The target was the anti-sigma factor antagonist from Streptomyces.

Target sequence: MNTRCPELREGCRVVCPVGEIDLATAPAFREQLRGNDAALPAFVIADLRQVNFIDSSGLQELMKAQTRCEAVGGWVRVVYEHEAVDLLFRLTGYAEQFPRYASVEDARGDRAPEAADG

Starting minibinder sequence: PNLFNDFFGGNFTDDEIRMIAFLIRHYRSMSYDELEEESSERFPDISEETFEKIIKRVREELN

Predicted complex (target, then binder):
Amino acid sequence: MNTRCPELREGCRVVCPVGEIDLATAPAFREQLRGNDAALPAFVIADLRQVNFIDSSGLQELMKAQTRCEAVGGWVRVVYEHEAVDLLFRLTGYAEQFPRYASVEDARGDRAPEAADG
Amino acid sequence: PNLFNDFFGGNFTDDEIRMIAFLIRHYRSMSYDELEEESSERFPDISEETFEKIIKRVREELN
Repeated sequence: MNTRCPELREGCRVVCPVGEIDLATAPAFREQLRGNDAALPAFVIADLRQVNFIDSSGLQELMKAQTRCEAVGGWVRVVYEHEAVDLLFRLTGYAEQFPRYASVEDARGDRAPEAADG
Repeated sequence: PNLFNDFFGGNFTDDEIRMIAFLIRHYRSMSYDELEEESSERFPDISEETFEKIIKRVREELN
């Protein structure tokens, strides 16, 4: 049972892609991040701990989602721990836009200083 | 989507990011000469100097 961020007032979409995020799989990743257009999520957590490879195609989808979420006051946060993913983010500068979170629970609460249930 | 990258003082192109991902993925399975040859074939518009900066940094971080 996945916790869907009930404490964030606006809801939180958690997506957990597996394997590689590249040109071939990026469309599916985009659909995961967008969810239902009629209920566009303002807060998205991309849990990449089961991802062993990501390139510009996957990074572009994260940026598109972030632009969309920020337009309505939300955010995109990324959970990653695999050495290859961490290094890609640091070398490309993506770590500045997507600081590393160690777990979904950290990403859900670490940047929410005024939680609704507080 | 365009990203600003402090590593090179500006934006990485899509091909530069793909080369970085390629080098990270194959670092431990290919020799330096193999990585150099494959990178030049896959990314002909990326300079040898950019390749050398990236692979040096990848080696430092992975070893």

All structures and binding effects described here were computed, and none has been tested at the bench.

The first step made two swaps in the binder, p.Asp6Gln and p.Ile24Phe, and predicted affinity was far lower. Asp6, in helix 1, had no steady contact, whereas Ile24, in helix 2, had nestled against the target's Ala84, Leu87 and Leu88. The variant could not be placed reliably, so crowding by the larger ring was only a guess. The starting design remained the template, the best design so far.

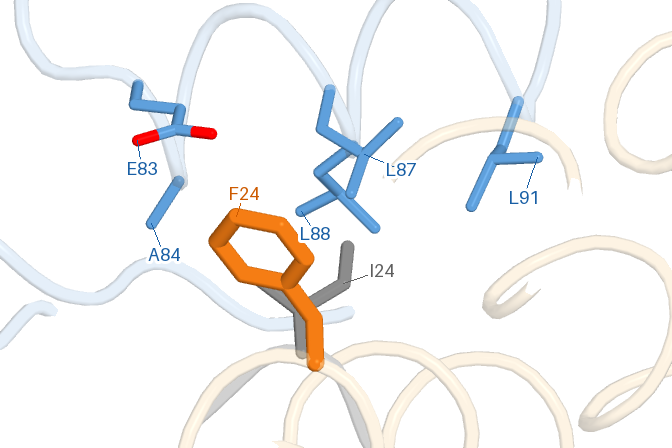
The swap p.Ile24Phe, old side chain gray and new orange, with target residues including Ala84, Leu87 and Leu88 in blue. Dashes in these pictures mark polar contacts in a single prediction; the text follows the consensus of the predictions, so the two can differ.

Next came p.Ile17Leu and p.Ile20Asn in helix 2, a pair predicted to diminish binding sharply. Ile17 had rested on target Ser56 and Thr92, and Ile20 on Leu88 and Leu91. No trustworthy pose emerged. A polar amide plausibly suited those leucines poorly, though either swap could have been responsible.

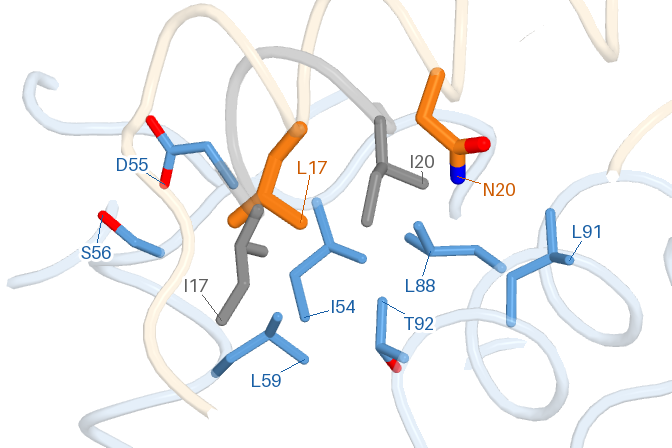
The swaps p.Ile17Leu and p.Ile20Asn, with target Ser56, Leu88, Leu91 and Thr92.

With p.Ala21Val and p.Glu61Asp, the design was expected to be a much weaker binder, and its placement was uncertain. Ala21, in helix 2, had sat against the target's loop residues Phe53 and Asp55. Glu61, in helix 4, had touched target Leu87 and formed a salt bridge with Arg90. Valine may have been too bulky, or aspartate too short.

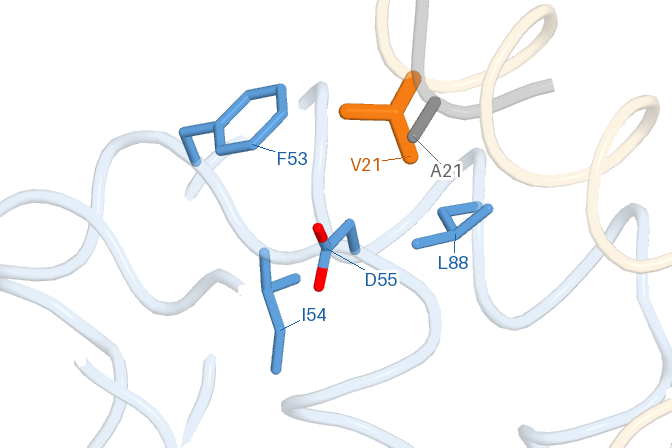
The swap p.Ala21Val, with target Phe53, Ile54, Asp55 and Leu88.

Step four combined p.Asn5Gln with p.Ala21Val, and predicted affinity was again far lower, with no dependable pose. Asn5, in helix 1, had lacked a steady partner. Suspicion therefore fell on the recurring valine, whose branched side chain probably needed more room than the target's loop allowed.

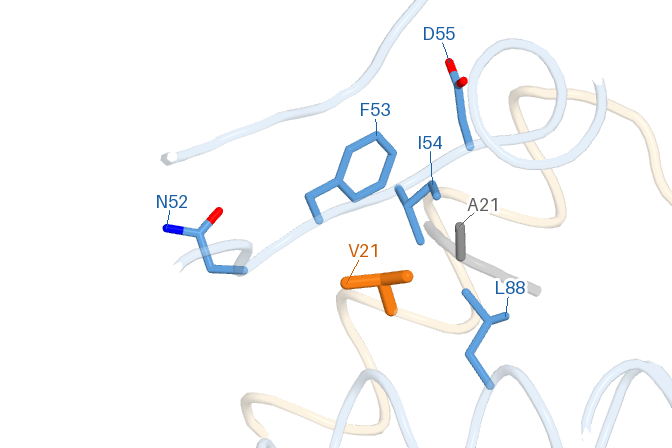
The swap p.Ala21Val, with target Asn52, Phe53 and Asp55.

Together, p.Asn5Ser, p.Phe7Ser and p.Ile17Arg were predicted to diminish binding greatly. They removed the helix 1 ring that had leaned on target Leu91 and put a long, charged side chain where isoleucine had met target Ser56 and Thr92. Lost hydrophobic packing seemed a reasonable explanation, but there was no reliable pose to check.

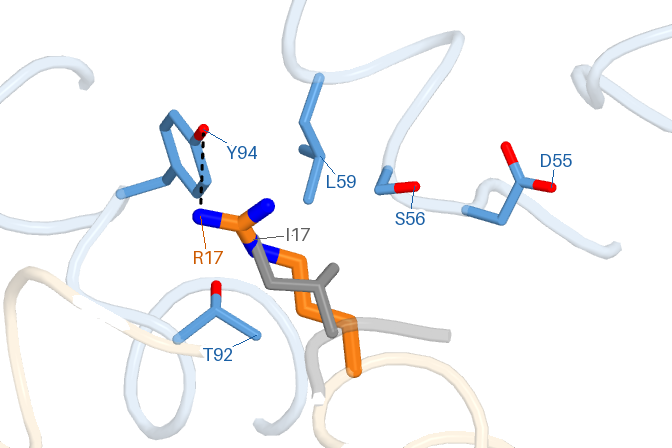
The swap p.Ile17Arg, with target Ser56, Leu59 and Thr92.

Step six introduced p.Pro1Ser and p.Val58Ile, giving what was expected to be a stronger binder. At the binder's tip, Ser1 brushed target Glu96. In helix 4, valine had grazed target Leu91, and the larger isoleucine also grazed Leu87. Meanwhile, binder Arg18 gained packing against target Ser56, and Ile20 lost its packing against target Leu91. These small shifts did not clearly explain the gain. Both swaps entered the template.

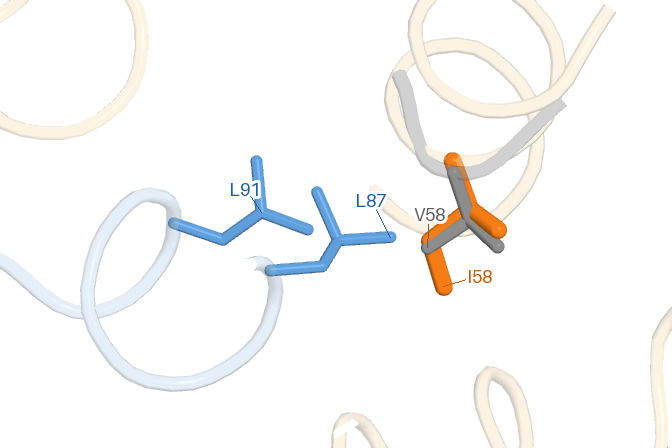
The swap p.Val58Ile, with target Leu87 and Leu91.

After p.Phe12Tyr and p.Arg28Glu, predicted affinity was lower. In the binder's loop, either ring at position 12 lay against target Thr92. In helix 2, however, Arg28 had formed a salt bridge with target Glu83, and glutamate found no partner, perhaps because like charges repel. Binder Arg18 also lost a salt bridge to target Asp55. The template stood.

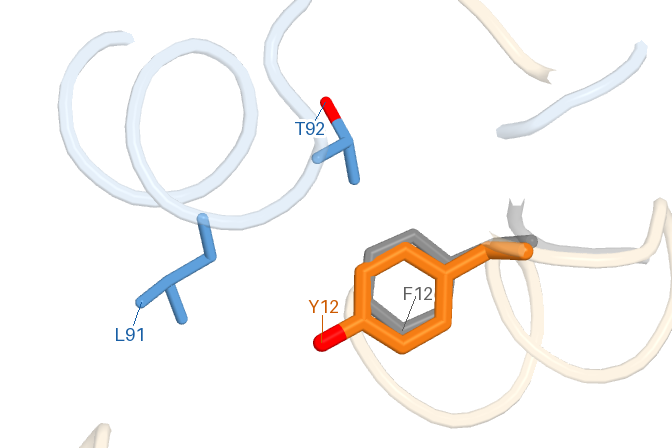
The swap p.Phe12Tyr, with target Leu91 and Thr92.

Step eight brought p.Asp14Val, p.Ile20Met and p.Ser40Ala, and predicted affinity was much lower. Asp14, in helix 2, had hydrogen-bonded to target Ser56 and Gln60, while valine managed only a backbone bond to Ser56. Met20 reached beyond target Leu88 to Leu91 and Thr92, and position 40, in helix 3, stayed out of contact. A greasy valine among polar partners looked the likeliest culprit.

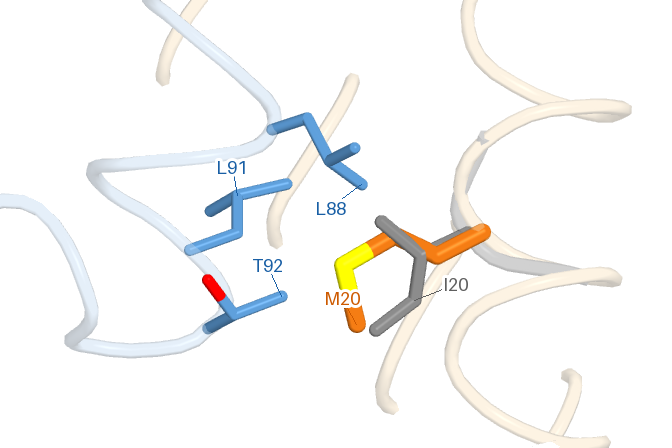
The swap p.Ile20Met, with target Leu88, Leu91 and Thr92.

The combination of p.Arg18Gln, p.Ile20Met and p.Lys53Ile was predicted to boost binding. In helix 2, Arg18 had made a salt bridge with target Asp55 and a hydrogen bond to Ser57. Glutamine kept the packing against target Asp55 and Ser56, and hydrogen-bonded to Asp55 and the Ser56 backbone. Met20 only skimmed the target, Ile53 made no steady contact, and binder Phe4 settled onto target Leu91. A shorter, neutral amide may have fitted the target's loop better, but no swap was isolated. All three joined the template.

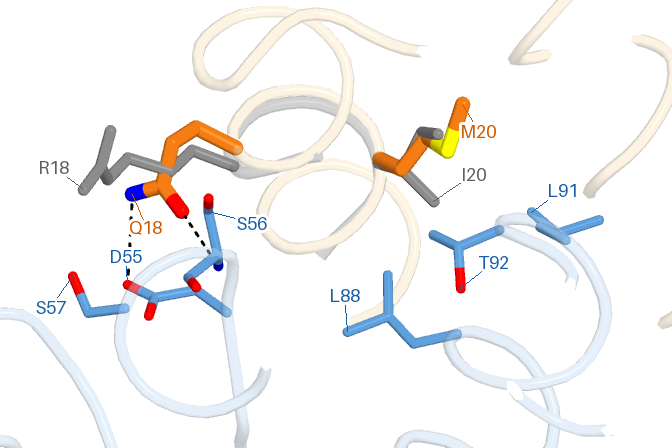
The swaps p.Arg18Gln and p.Ile20Met, with target Asp55, Ser56, Leu88 and Thr92.

Step ten, p.Asn2Ser with p.Phe12Pro, left predicted affinity essentially unchanged. Proline preserved the contact with target Thr92, which Ser2 now shared. Binder Ser1 and Leu3 gained backbone hydrogen bonds to target Glu96 and Arg90, respectively, and Leu3 replaced binder Phe4 and Arg57 against target Leu91. Gains and losses apparently cancelled, and neither swap was kept.

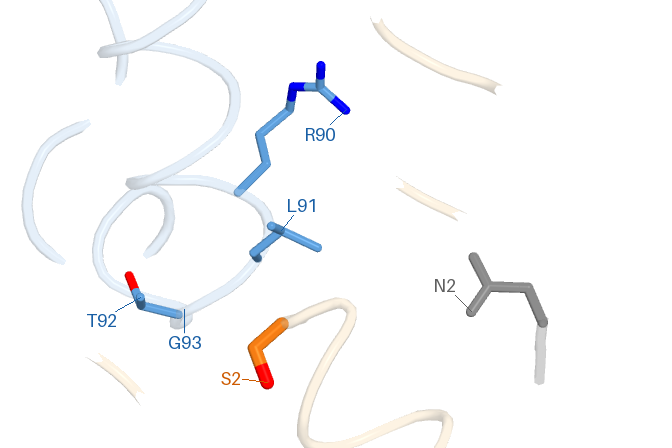
The swap p.Asn2Ser, with the old binder overlaid on the new pose, and target Arg90, Leu91 and Thr92.

A design carrying p.Ile24Met and p.Arg28His was expected to be a far weaker binder. Methionine kept target Leu87 and Leu88 but traded Ala84 for Leu91. Histidine, shorter than arginine and mostly neutral, scarcely reached target Glu83, and the salt bridge vanished. Either loss could have mattered.

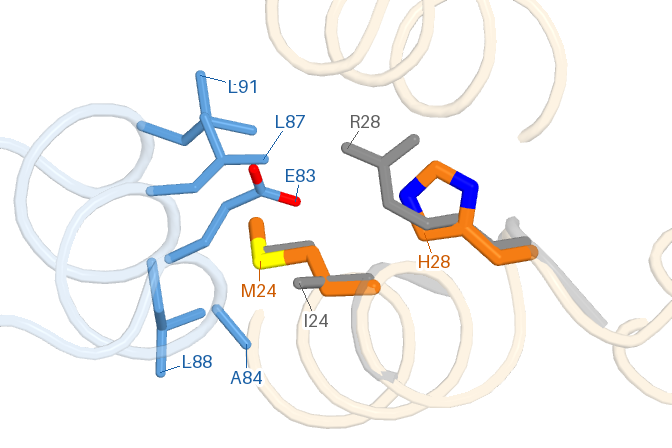
The swaps p.Ile24Met and p.Arg28His, with target Glu83, Ala84, Leu87 and Leu88.

In step twelve, p.Phe4Leu and p.Phe12Tyr were predicted to diminish binding. Leucine lost the helix 1 contact with target Leu91, although binder Met20 and Ile24 picked that residue up. Tyr12 still lay against target Thr92. The cost may have come from the missing ring or the added hydroxyl.

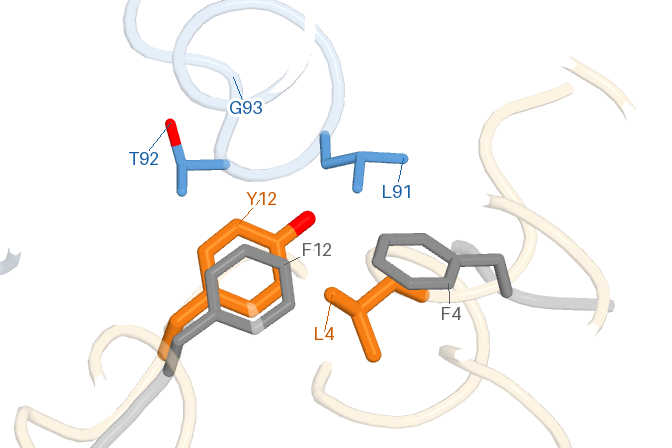
The swaps p.Phe4Leu and p.Phe12Tyr, with target Leu91, Thr92 and Gly93.

Then came p.Asp14Glu, p.Ile24Leu and p.Leu62Gln, for which predicted affinity was lower. Glu14 held the hydrogen bond to target Gln60 but not Ser56, and Leu24 let go of target Ala84. In helix 4, Leu62 had pressed against target Glu83 and Leu87, whereas glutamine merely brushed Glu83. New hydrogen bonds from binder Gln18 and Tyr27 seemingly did not make up for the thinner packing.

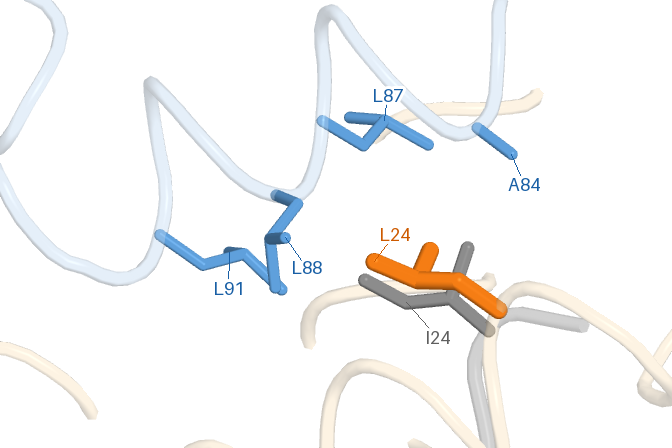
The swap p.Ile24Leu, with target Ala84, Leu87 and Leu88.

Pairing p.Phe4Tyr with p.Phe12Tyr produced what was expected to be a weaker binder. Tyr4 left target Leu91, and Tyr12 only grazed Leu91 and Thr92, while binder Phe8 found target Met63. Hydroxyls perhaps suited this largely nonpolar patch poorly. Tyr12 had now featured in three setbacks, though never alone.

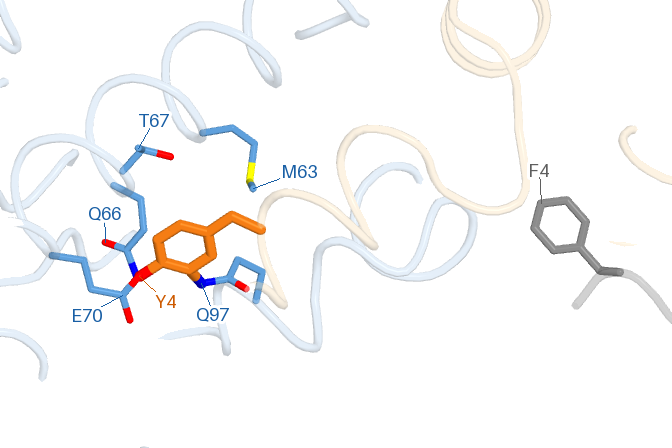
The swap p.Phe4Tyr, with the old binder overlaid on the new pose, and target Met63, Gln66, Thr67 and Glu70.

Step fifteen applied p.Asp14Leu, p.Met20His and p.Arg25Trp, all in helix 2, and was predicted to diminish binding severely. Leu14 touched target Gln60 but lost aspartate's hydrogen bonds. His20 set a polar ring against target Leu91 and Thr92. Trp25 gave up arginine's salt bridge to target Glu20, kept Phe53 and added Asn52. The blame could not be divided, though a hydrophobic residue at 14 had again accompanied a large loss.

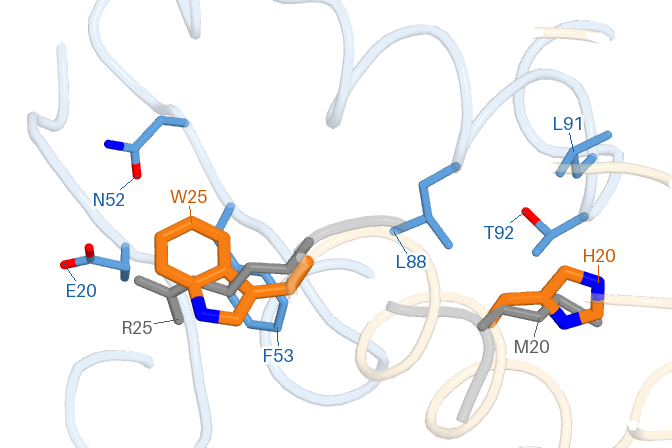
The swaps p.Arg25Trp and p.Met20His, with target Glu20, Phe53, Leu91 and Thr92.

With p.Asp14Glu and p.Arg25Phe, predicted affinity was higher. Phe25 also gave up the bridge to target Glu20, but it lodged among Asn52, Phe53, Ile54, Ala84 and Val85, spanning the target's loop and helix. Binder Met20 gained packing against target Thr92, as did Ile58 against Leu87. Glu14 hardly touched target Ser56, so aspartate's hydrogen bonds appeared dispensable here. The ring's fit seemed the likelier source of the gain, although it was not tested alone. Both swaps entered the template.

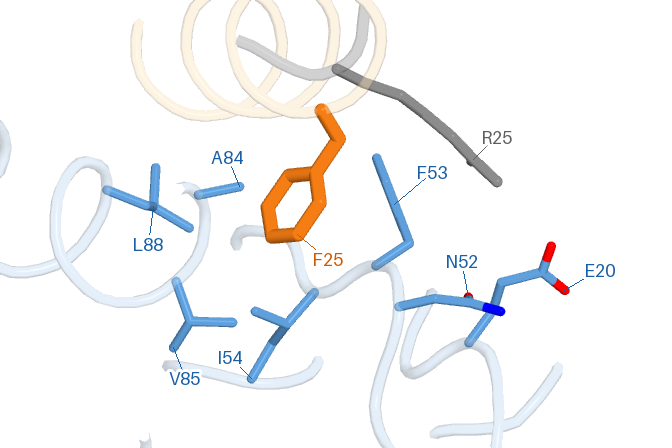
The swap p.Arg25Phe, with target Asn52, Phe53, Ile54, Ala84 and Val85.

That template was the best design overall, carrying p.Pro1Ser, p.Asp14Glu, p.Arg18Gln, p.Ile20Met, p.Arg25Phe, p.Lys53Ile and p.Val58Ile. Its interface was modeled with confidence, and it was expected to be a far stronger binder than the start.

Final sequence: SNLFNDFFGGNFTEDEIQMMAFLIFHYRSMSYDELEEESSERFPDISEETFEIIIKRIREELN

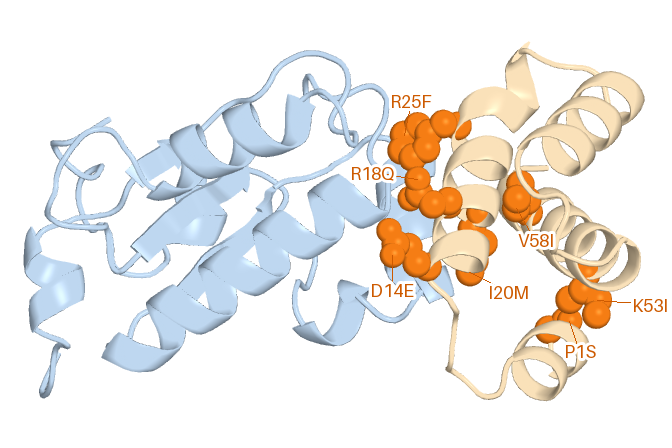
The final complex, target pale blue and binder pale orange, with side chains that differ from the start as orange spheres.

So what did this target want? The predictions favored an interface carried by the binder's helix 2: a small Ala21 against target Phe53 and Asp55, Ile24 on target Ala84, Leu87 and Leu88, and Phe25 between the target's loop and helix. Nonpolar binder residues at 4, 12, 17, 20, 58 and 62 extended the packing over target Leu87, Leu91 and Thr92. Around this core, binder Gln18 hydrogen-bonded to target Asp55 and Ser56, while binder Arg28 and Glu61 paired with target Glu83 and Arg90, respectively.

The predictions disfavored designs with valine at 21, replacements for Ile24 or Arg28, tyrosine at 12, greasy residues at 14, or polar ones at 20 and 62. Because every step combined swaps, each of these preferences remained an inference.